A binder at this site on a redoxin domain-containing protein has to cover a mixed surface, where acidic side chains lie among a few basic and nonpolar ones. Burying a charge means stripping away its water, a cost that has to be repaid through ion pairs, hydrogen bonds or close packing nearby.

Target sequence: MTHPLVGHTAPEFTLSDQDGINVSLSSLRGSDVLLVFVPWAFSPVCTYELEQLRDADDLLKSDAKVMVVNCDSKFVNQEWAYQNEFAGTLLSDFWPHGSVSREYGVFDEELGRSRRGTFHINAEGVIDWALVNPTGDARDLDQYRKVLGLI

Starting minibinder, 72 residues: MIEEFVRIFARMKGLPDEEKARRIEAYLDANPDQKPAFRELLREGIIRRLLRALYPGSGQRILARGMRALRR

Co-folded model of the target and the binder:
Amino acid sequence: MTHPLVGHTAPEFTLSDQDGINVSLSSLRGSDVLLVFVPWAFSPVCTYELEQLRDADDLLKSDAKVMVVNCDSKFVNQEWAYQNEFAGTLLSDFWPHGSVSREYGVFDEELGRSRRGTFHINAEGVIDWALVNPTGDARDLDQYRKVLGLI
Amino acid sequence: MIEEFVRIFARMKGLPDEEKARRIEAYLDANPDQKPAFRELLREGIIRRLLRALYPGSGQRILARGMRALRR
């Protein structure tokens, strides 16, 4: 047993992306979803991870919906995406602060930000894989590739 | 400025998603003087909204290629 949510329906959310567009988890049914919680925009490890996602051609060509989530405002996320030339979706869990991160069990109540939690949500909306990394440990994209059947 | 990108994106209708992505990349590689305009519209969220409206299932993949050309 790794994460308690594995095997369960993923908690529903509606969050705004960096351009102010609302994204609901239920709107992604029929697709694999990779939900990637990150601690802070602009921090070095989070920026390294964003760059790795930006440049991962096989993930970009897949049908998987990769959603990056933090607790920064959408305006912070917009500038972070712009400066790093990131075309993907950055969802703001800013208000109520960290509420979605808490539902996924990846909110750090002491620091007020998300942990490095990653969830794979299948086309039926069920979490079938999850991993939580320590703050200083960038995630290994090969684990994403394995979960998505790309390697 | 936006009219040129709308024209380019609209012309891709019916192409495979991979070919749509290649077309944006090729255009920006061939037209480096258009990169600042593309960056400005991207920062305003206009490019992402346009591609999502035209190609709701593939707009992110298409855009990712265009954004790589900005680094070149």

All structures here are computed, and every statement about binding rests on a prediction of interface quality, not on a measurement. Mutations always refer to the binder. The starting design, which is the initial running best, has no reliably modelled position on the target.

The first design carries Q60R, adding a positive charge in helix 5 where the glutamine has no assignable partner. It ranks lower than the start. The binder remains unplaced, so contacts offer no explanation.

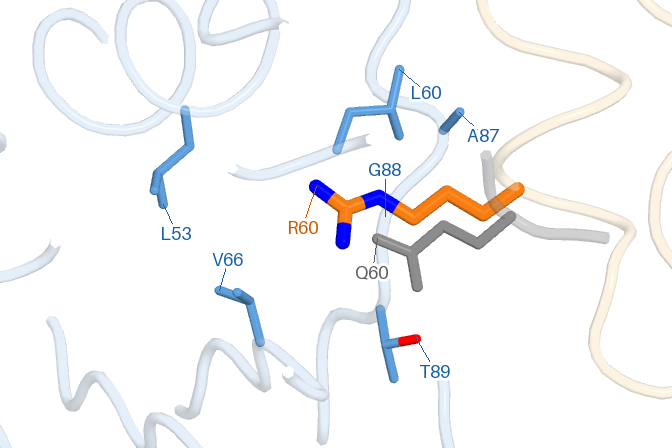
Q60R near target Leu60, Ala87, Gly88 and Thr89, with the old side chain in gray, the new one in orange and target residues in blue. Here and below, any dashes link polar atoms that lie close in one sampled model; the description keeps to bonds found in a majority of the models.

A53R+Y55E+P56A alters helix 4 and the following loop, again at residues with no known contacts. This design also ranks lower. It introduces charges and removes a rigid proline, but without a dependable pose these effects cannot be separated.

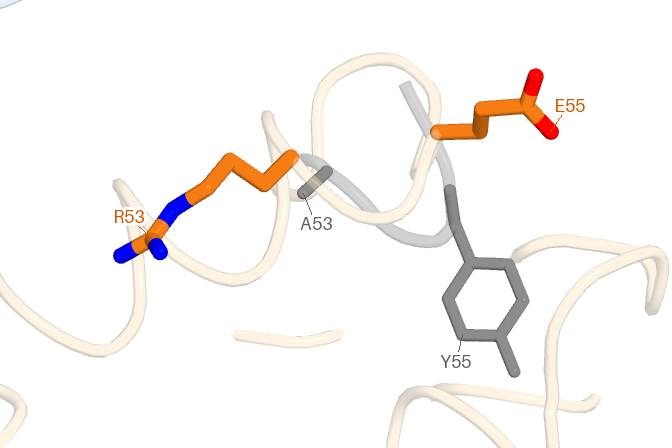
A53R and Y55E, with no target residue close enough to be drawn.

M67Y exchanges a flexible helix 5 methionine, also without assignable contacts, for an aromatic residue. The design ranks higher and becomes the running best. The binder now has a defined position, with its Tyr67 against target Glu85 and Ala87. A broad, rigid ring probably suits this loop by giving it a flat face to rest on.

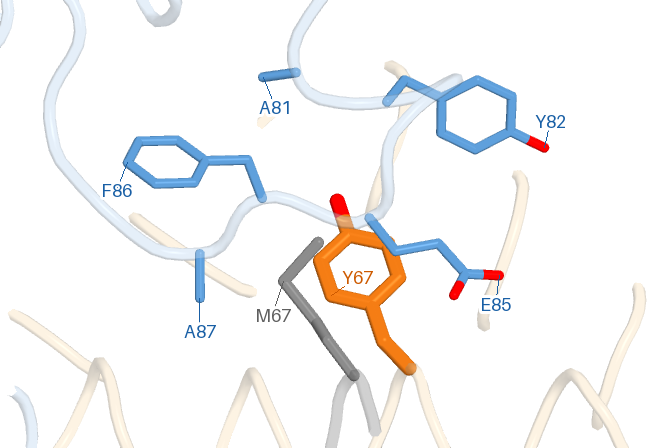
M67Y beside target Tyr82, Glu85, Phe86 and Ala87.

R43E reverses the charge of a helix 3 arginine that forms a salt bridge with target Glu79 and lies against target Tyr82. The result ranks lower, and the pose becomes uncertain. Repulsion between the new carboxylate and target Glu79 is a likely cause.

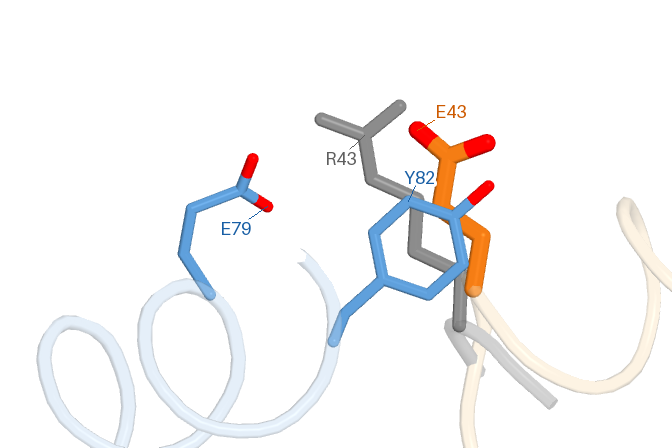
R43E with target Glu79 and Tyr82.

E44R makes the opposite reversal at the adjacent position, where the glutamate only grazes target Gln78. The ranking is essentially unchanged, and the mutation is not retained. Binder Arg44 hydrogen-bonds to target Gln78 through its own backbone, which suggests that the side-chain charge matters little.

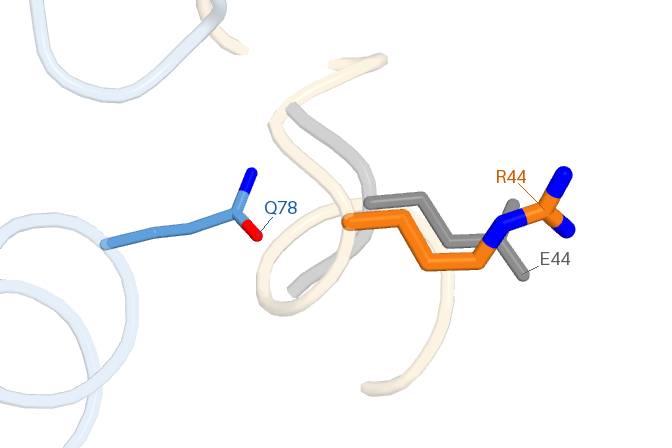
E44R with target Gln78.

E18D shortens a helix 2 glutamate that brushes target Lys61. This design ranks about level with the running best and is set aside. The aspartate has no persistent partner, so the original contact probably contributes little.

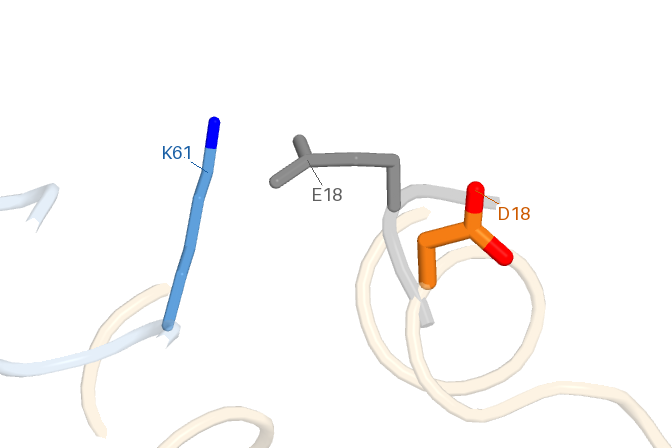
E18D with target Lys61.

R48Y+Q60P+G66F spans helices 4 and 5. Binder Arg48 forms salt bridges with target Asp17 and Asp19 and a hydrogen bond with target Thr89. Binder Gln60 rests on target Leu60, Ala87 and Gly88, while binder Gly66 makes no lasting contact. The combination ranks far lower and cannot be placed reliably. Tyrosine cannot balance the aspartates' charge, proline may distort the helix and phenylalanine adds bulk, but no single mutation can be blamed.

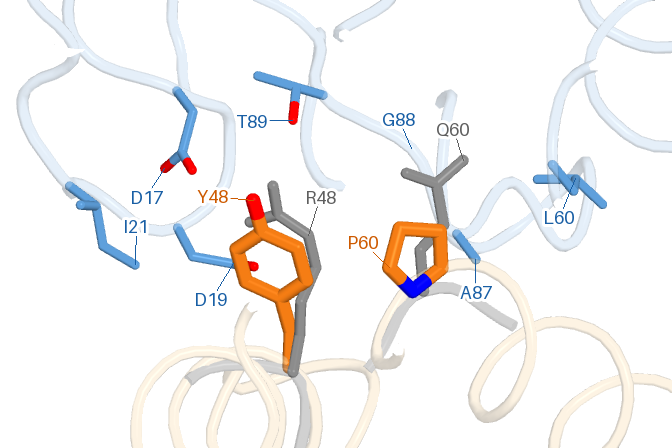
R48Y and Q60P, superimposed on the earlier design's pose, with target Asp17, Asp19, Leu60, Ala87 and Thr89.

K35R+E44R+R52K revisits binder Glu44, at the edge of target Gln78, and swaps basic residues elsewhere. Binder Lys35 has no stable contact, whereas binder Arg52 pairs with target Asp17 and leans on target Ile21. This design ranks far higher, and all three mutations enter the running best.

Binder Arg35 remains free, Arg44 again bonds through its backbone to target Gln78, and Lys52 keeps the contact with target Ile21 but not the salt bridge. Binder Arg48 gains a hydrogen bond to the backbone of target Ala87. Target Leu60 picks up binder Ala64, while losing its packing with binder Gln60 and a backbone hydrogen bond from binder Arg61. A small reseating may underlie the gain. Since E44R alone is neutral, the other mutations or their combination presumably matter.

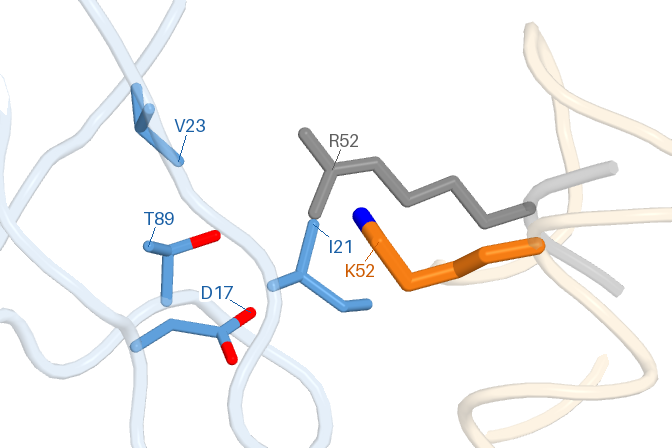
R52K with target Asp17, Ile21, Val23 and Thr89.

Q34R adds a charge at a helix 3 position that does not engage the target. The design ranks far higher and takes over as the running best. Binder Arg34 makes no lasting contact either, so the effect appears indirect. Binder Gln60 now hydrogen-bonds to target Thr89, and binder Tyr67 reaches target Phe86. Binder Arg68 loses a salt bridge with target Asp57 and replaces binder Arg71 as the like charge near target Arg54. Extra positive charge may suit this acidic site, but the contacts do not explain so large a gain.

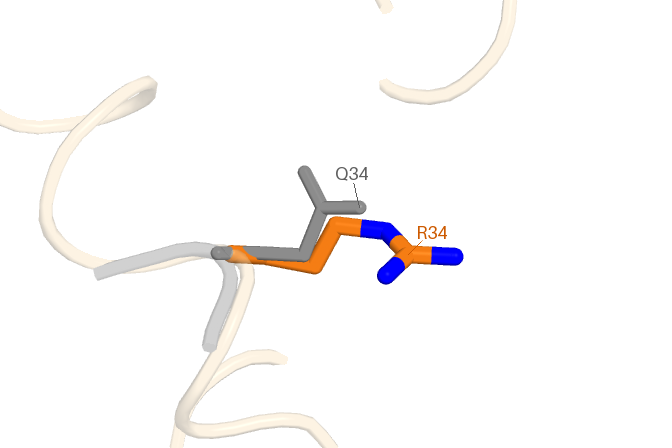
Q34R, with no target residue near enough to be shown.

Y67L puts a smaller aliphatic side chain in place of the ring, which now touches target Tyr82, Glu85, Phe86 and Ala87. It ranks lower. The leucine reaches only target Glu85. Binder Arg68 leaves that glutamate and target Arg54 for target Asp57, while binder Arg71 approaches target Arg54 and pairs with target Asp55. Tyrosine outperforms both methionine and leucine, suggesting that this loop needs the breadth of a ring as well as nonpolar surface.

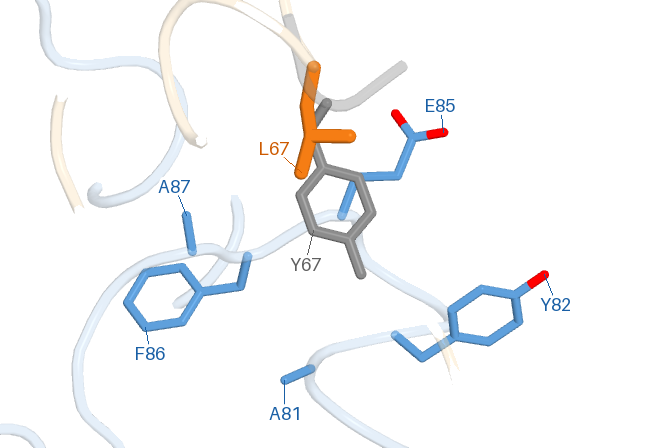
Y67L beside target Tyr82, Glu85, Phe86 and Ala87.

In D29E+R39L+L63V, the outgoing aspartate has no steady partner, the arginine skims target Tyr82 and the leucine sits against target Ala87. The design ranks far lower, with no trustworthy pose. Valine is shorter than leucine and less suited to a helix, and R39L removes a positive charge, though neither effect is isolated.

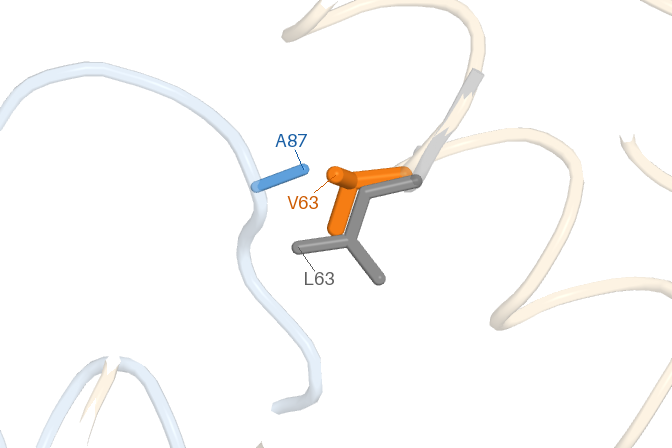
L63V with target Ala87.

R71Q neutralizes a helix 5 arginine that hydrogen-bonds to the backbone of target Tyr82 and Gln83, rests on target Tyr82 and Glu85, and forms a salt bridge with the latter. The ranking falls far below the running best. Glutamine keeps only the interactions with target Tyr82, and binder Arg49 loses its hydrogen bond to the backbone of target Asp19. The long, charged arginine seems needed to serve the carbonyls at the end of the target helix and the nearby carboxylate at once.

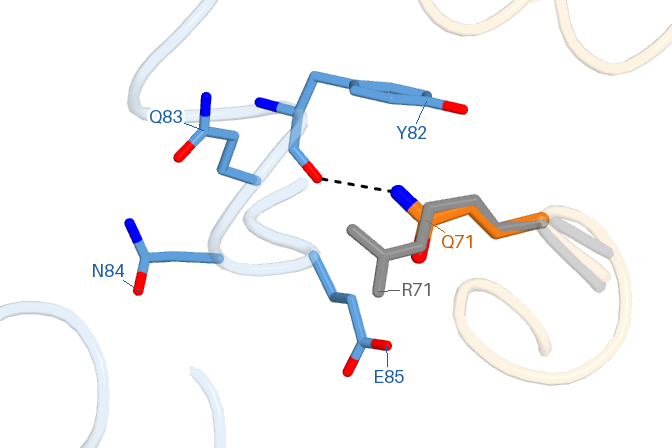
R71Q with target Tyr82, Gln83, Asn84 and Glu85.

L42E places an acid where a helix 3 leucine lies against target Tyr82. This ranks far lower, and the binder's position becomes uncertain. A carboxylate is probably costly to bury against an aromatic ring on an already acidic surface.

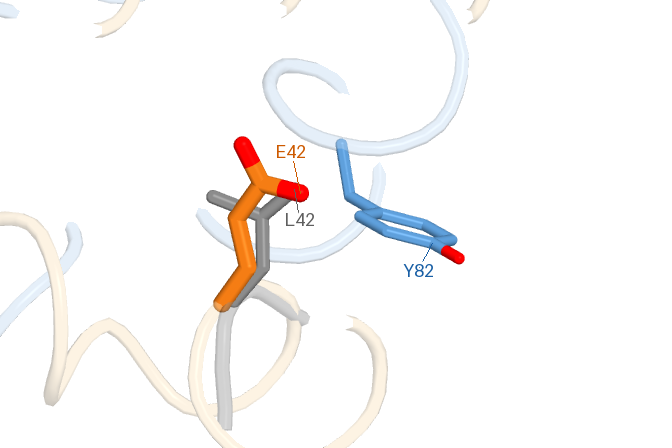
L42E, superimposed on the earlier design's pose, with target Tyr82.

R68Q removes a charge with mixed surroundings, since this arginine packs and pairs with target Glu85 but also sits near target Arg54. The design ranks far lower. Glutamine still touches target Glu85, and binder Arg48 gains a hydrogen bond to target Thr89. The lost salt bridge apparently outweighs any relief from repulsion.

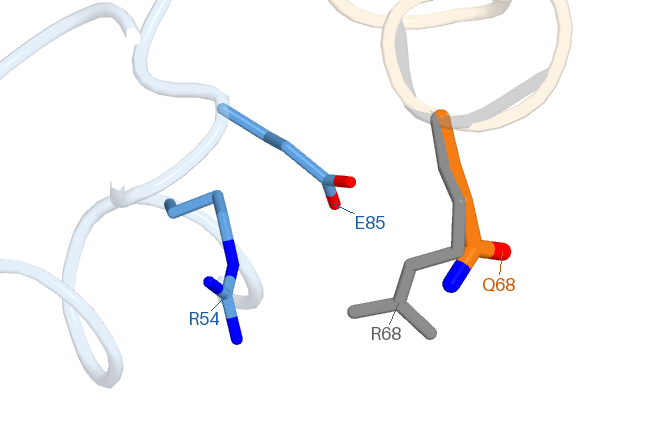
R68Q with target Arg54 and Glu85.

L42Q returns to the leucine on target Tyr82, this time with a neutral polar residue. It too ranks far lower. Glutamine scarcely meets the ring. Binder Gln60 loses its bond to target Thr89, binder Tyr67 leaves target Phe86, and binder Arg68 shifts toward target Asp57 as binder Arg71 nears target Arg54. Because both the acid and the amide fare poorly, loss of nonpolar packing is the likely common cause.

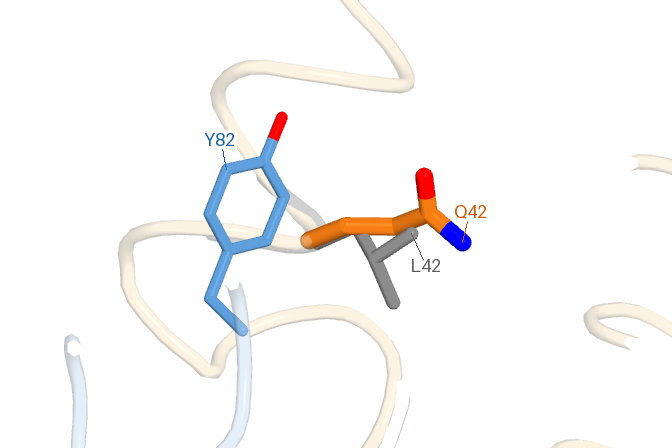
L42Q with target Tyr82.

R44Y substitutes a ring for the arginine whose backbone bonds to target Gln78. The ranking barely moves, and arginine is kept. Tyrosine makes the same backbone hydrogen bond, consistent with a position largely indifferent to its side chain.

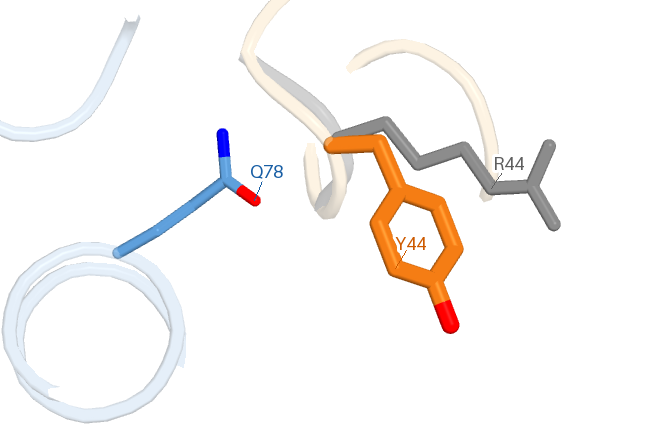
R44Y with target Gln78.

The best design overall is Q34R+K35R+E44R+R52K+M67Y, which ranks far higher than the start and has a confidently predicted interface.

Final sequence: MIEEFVRIFARMKGLPDEEKARRIEAYLDANPDRRPAFRELLRRGIIRRLLKALYPGSGQRILARGYRALRR

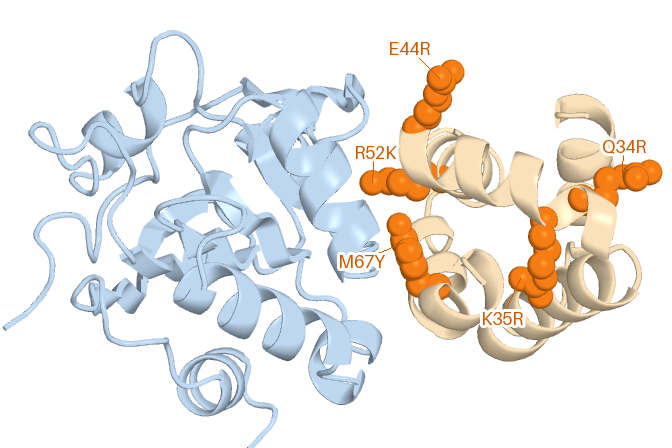
The final complex, with the target in pale blue, the binder in pale orange and side chains that differ from the start as orange spheres.

The predictions favor a binder that combines close packing around target Tyr82 and the Glu85–Ala87 loop with arginines facing the surrounding acids. On the binder, position 42 favors a nonpolar side chain such as leucine, and position 67 a broad ring such as tyrosine. Binder Arg43 pairs with target Glu79, and binder Arg68 and Arg71 with target Glu85. Binder Arg48 against target Asp17 and Asp19, and binder Leu63 against target Ala87, also look worth keeping, although neither is tested alone. Arginine is favored at binder position 34 without a direct contact, while positions 18 and 44 tolerate the substitutions tried. The changes to avoid are polar residues at binder position 42, an acid at 43, an aliphatic replacement for the ring at 67, and loss of positive charge at 68 or 71.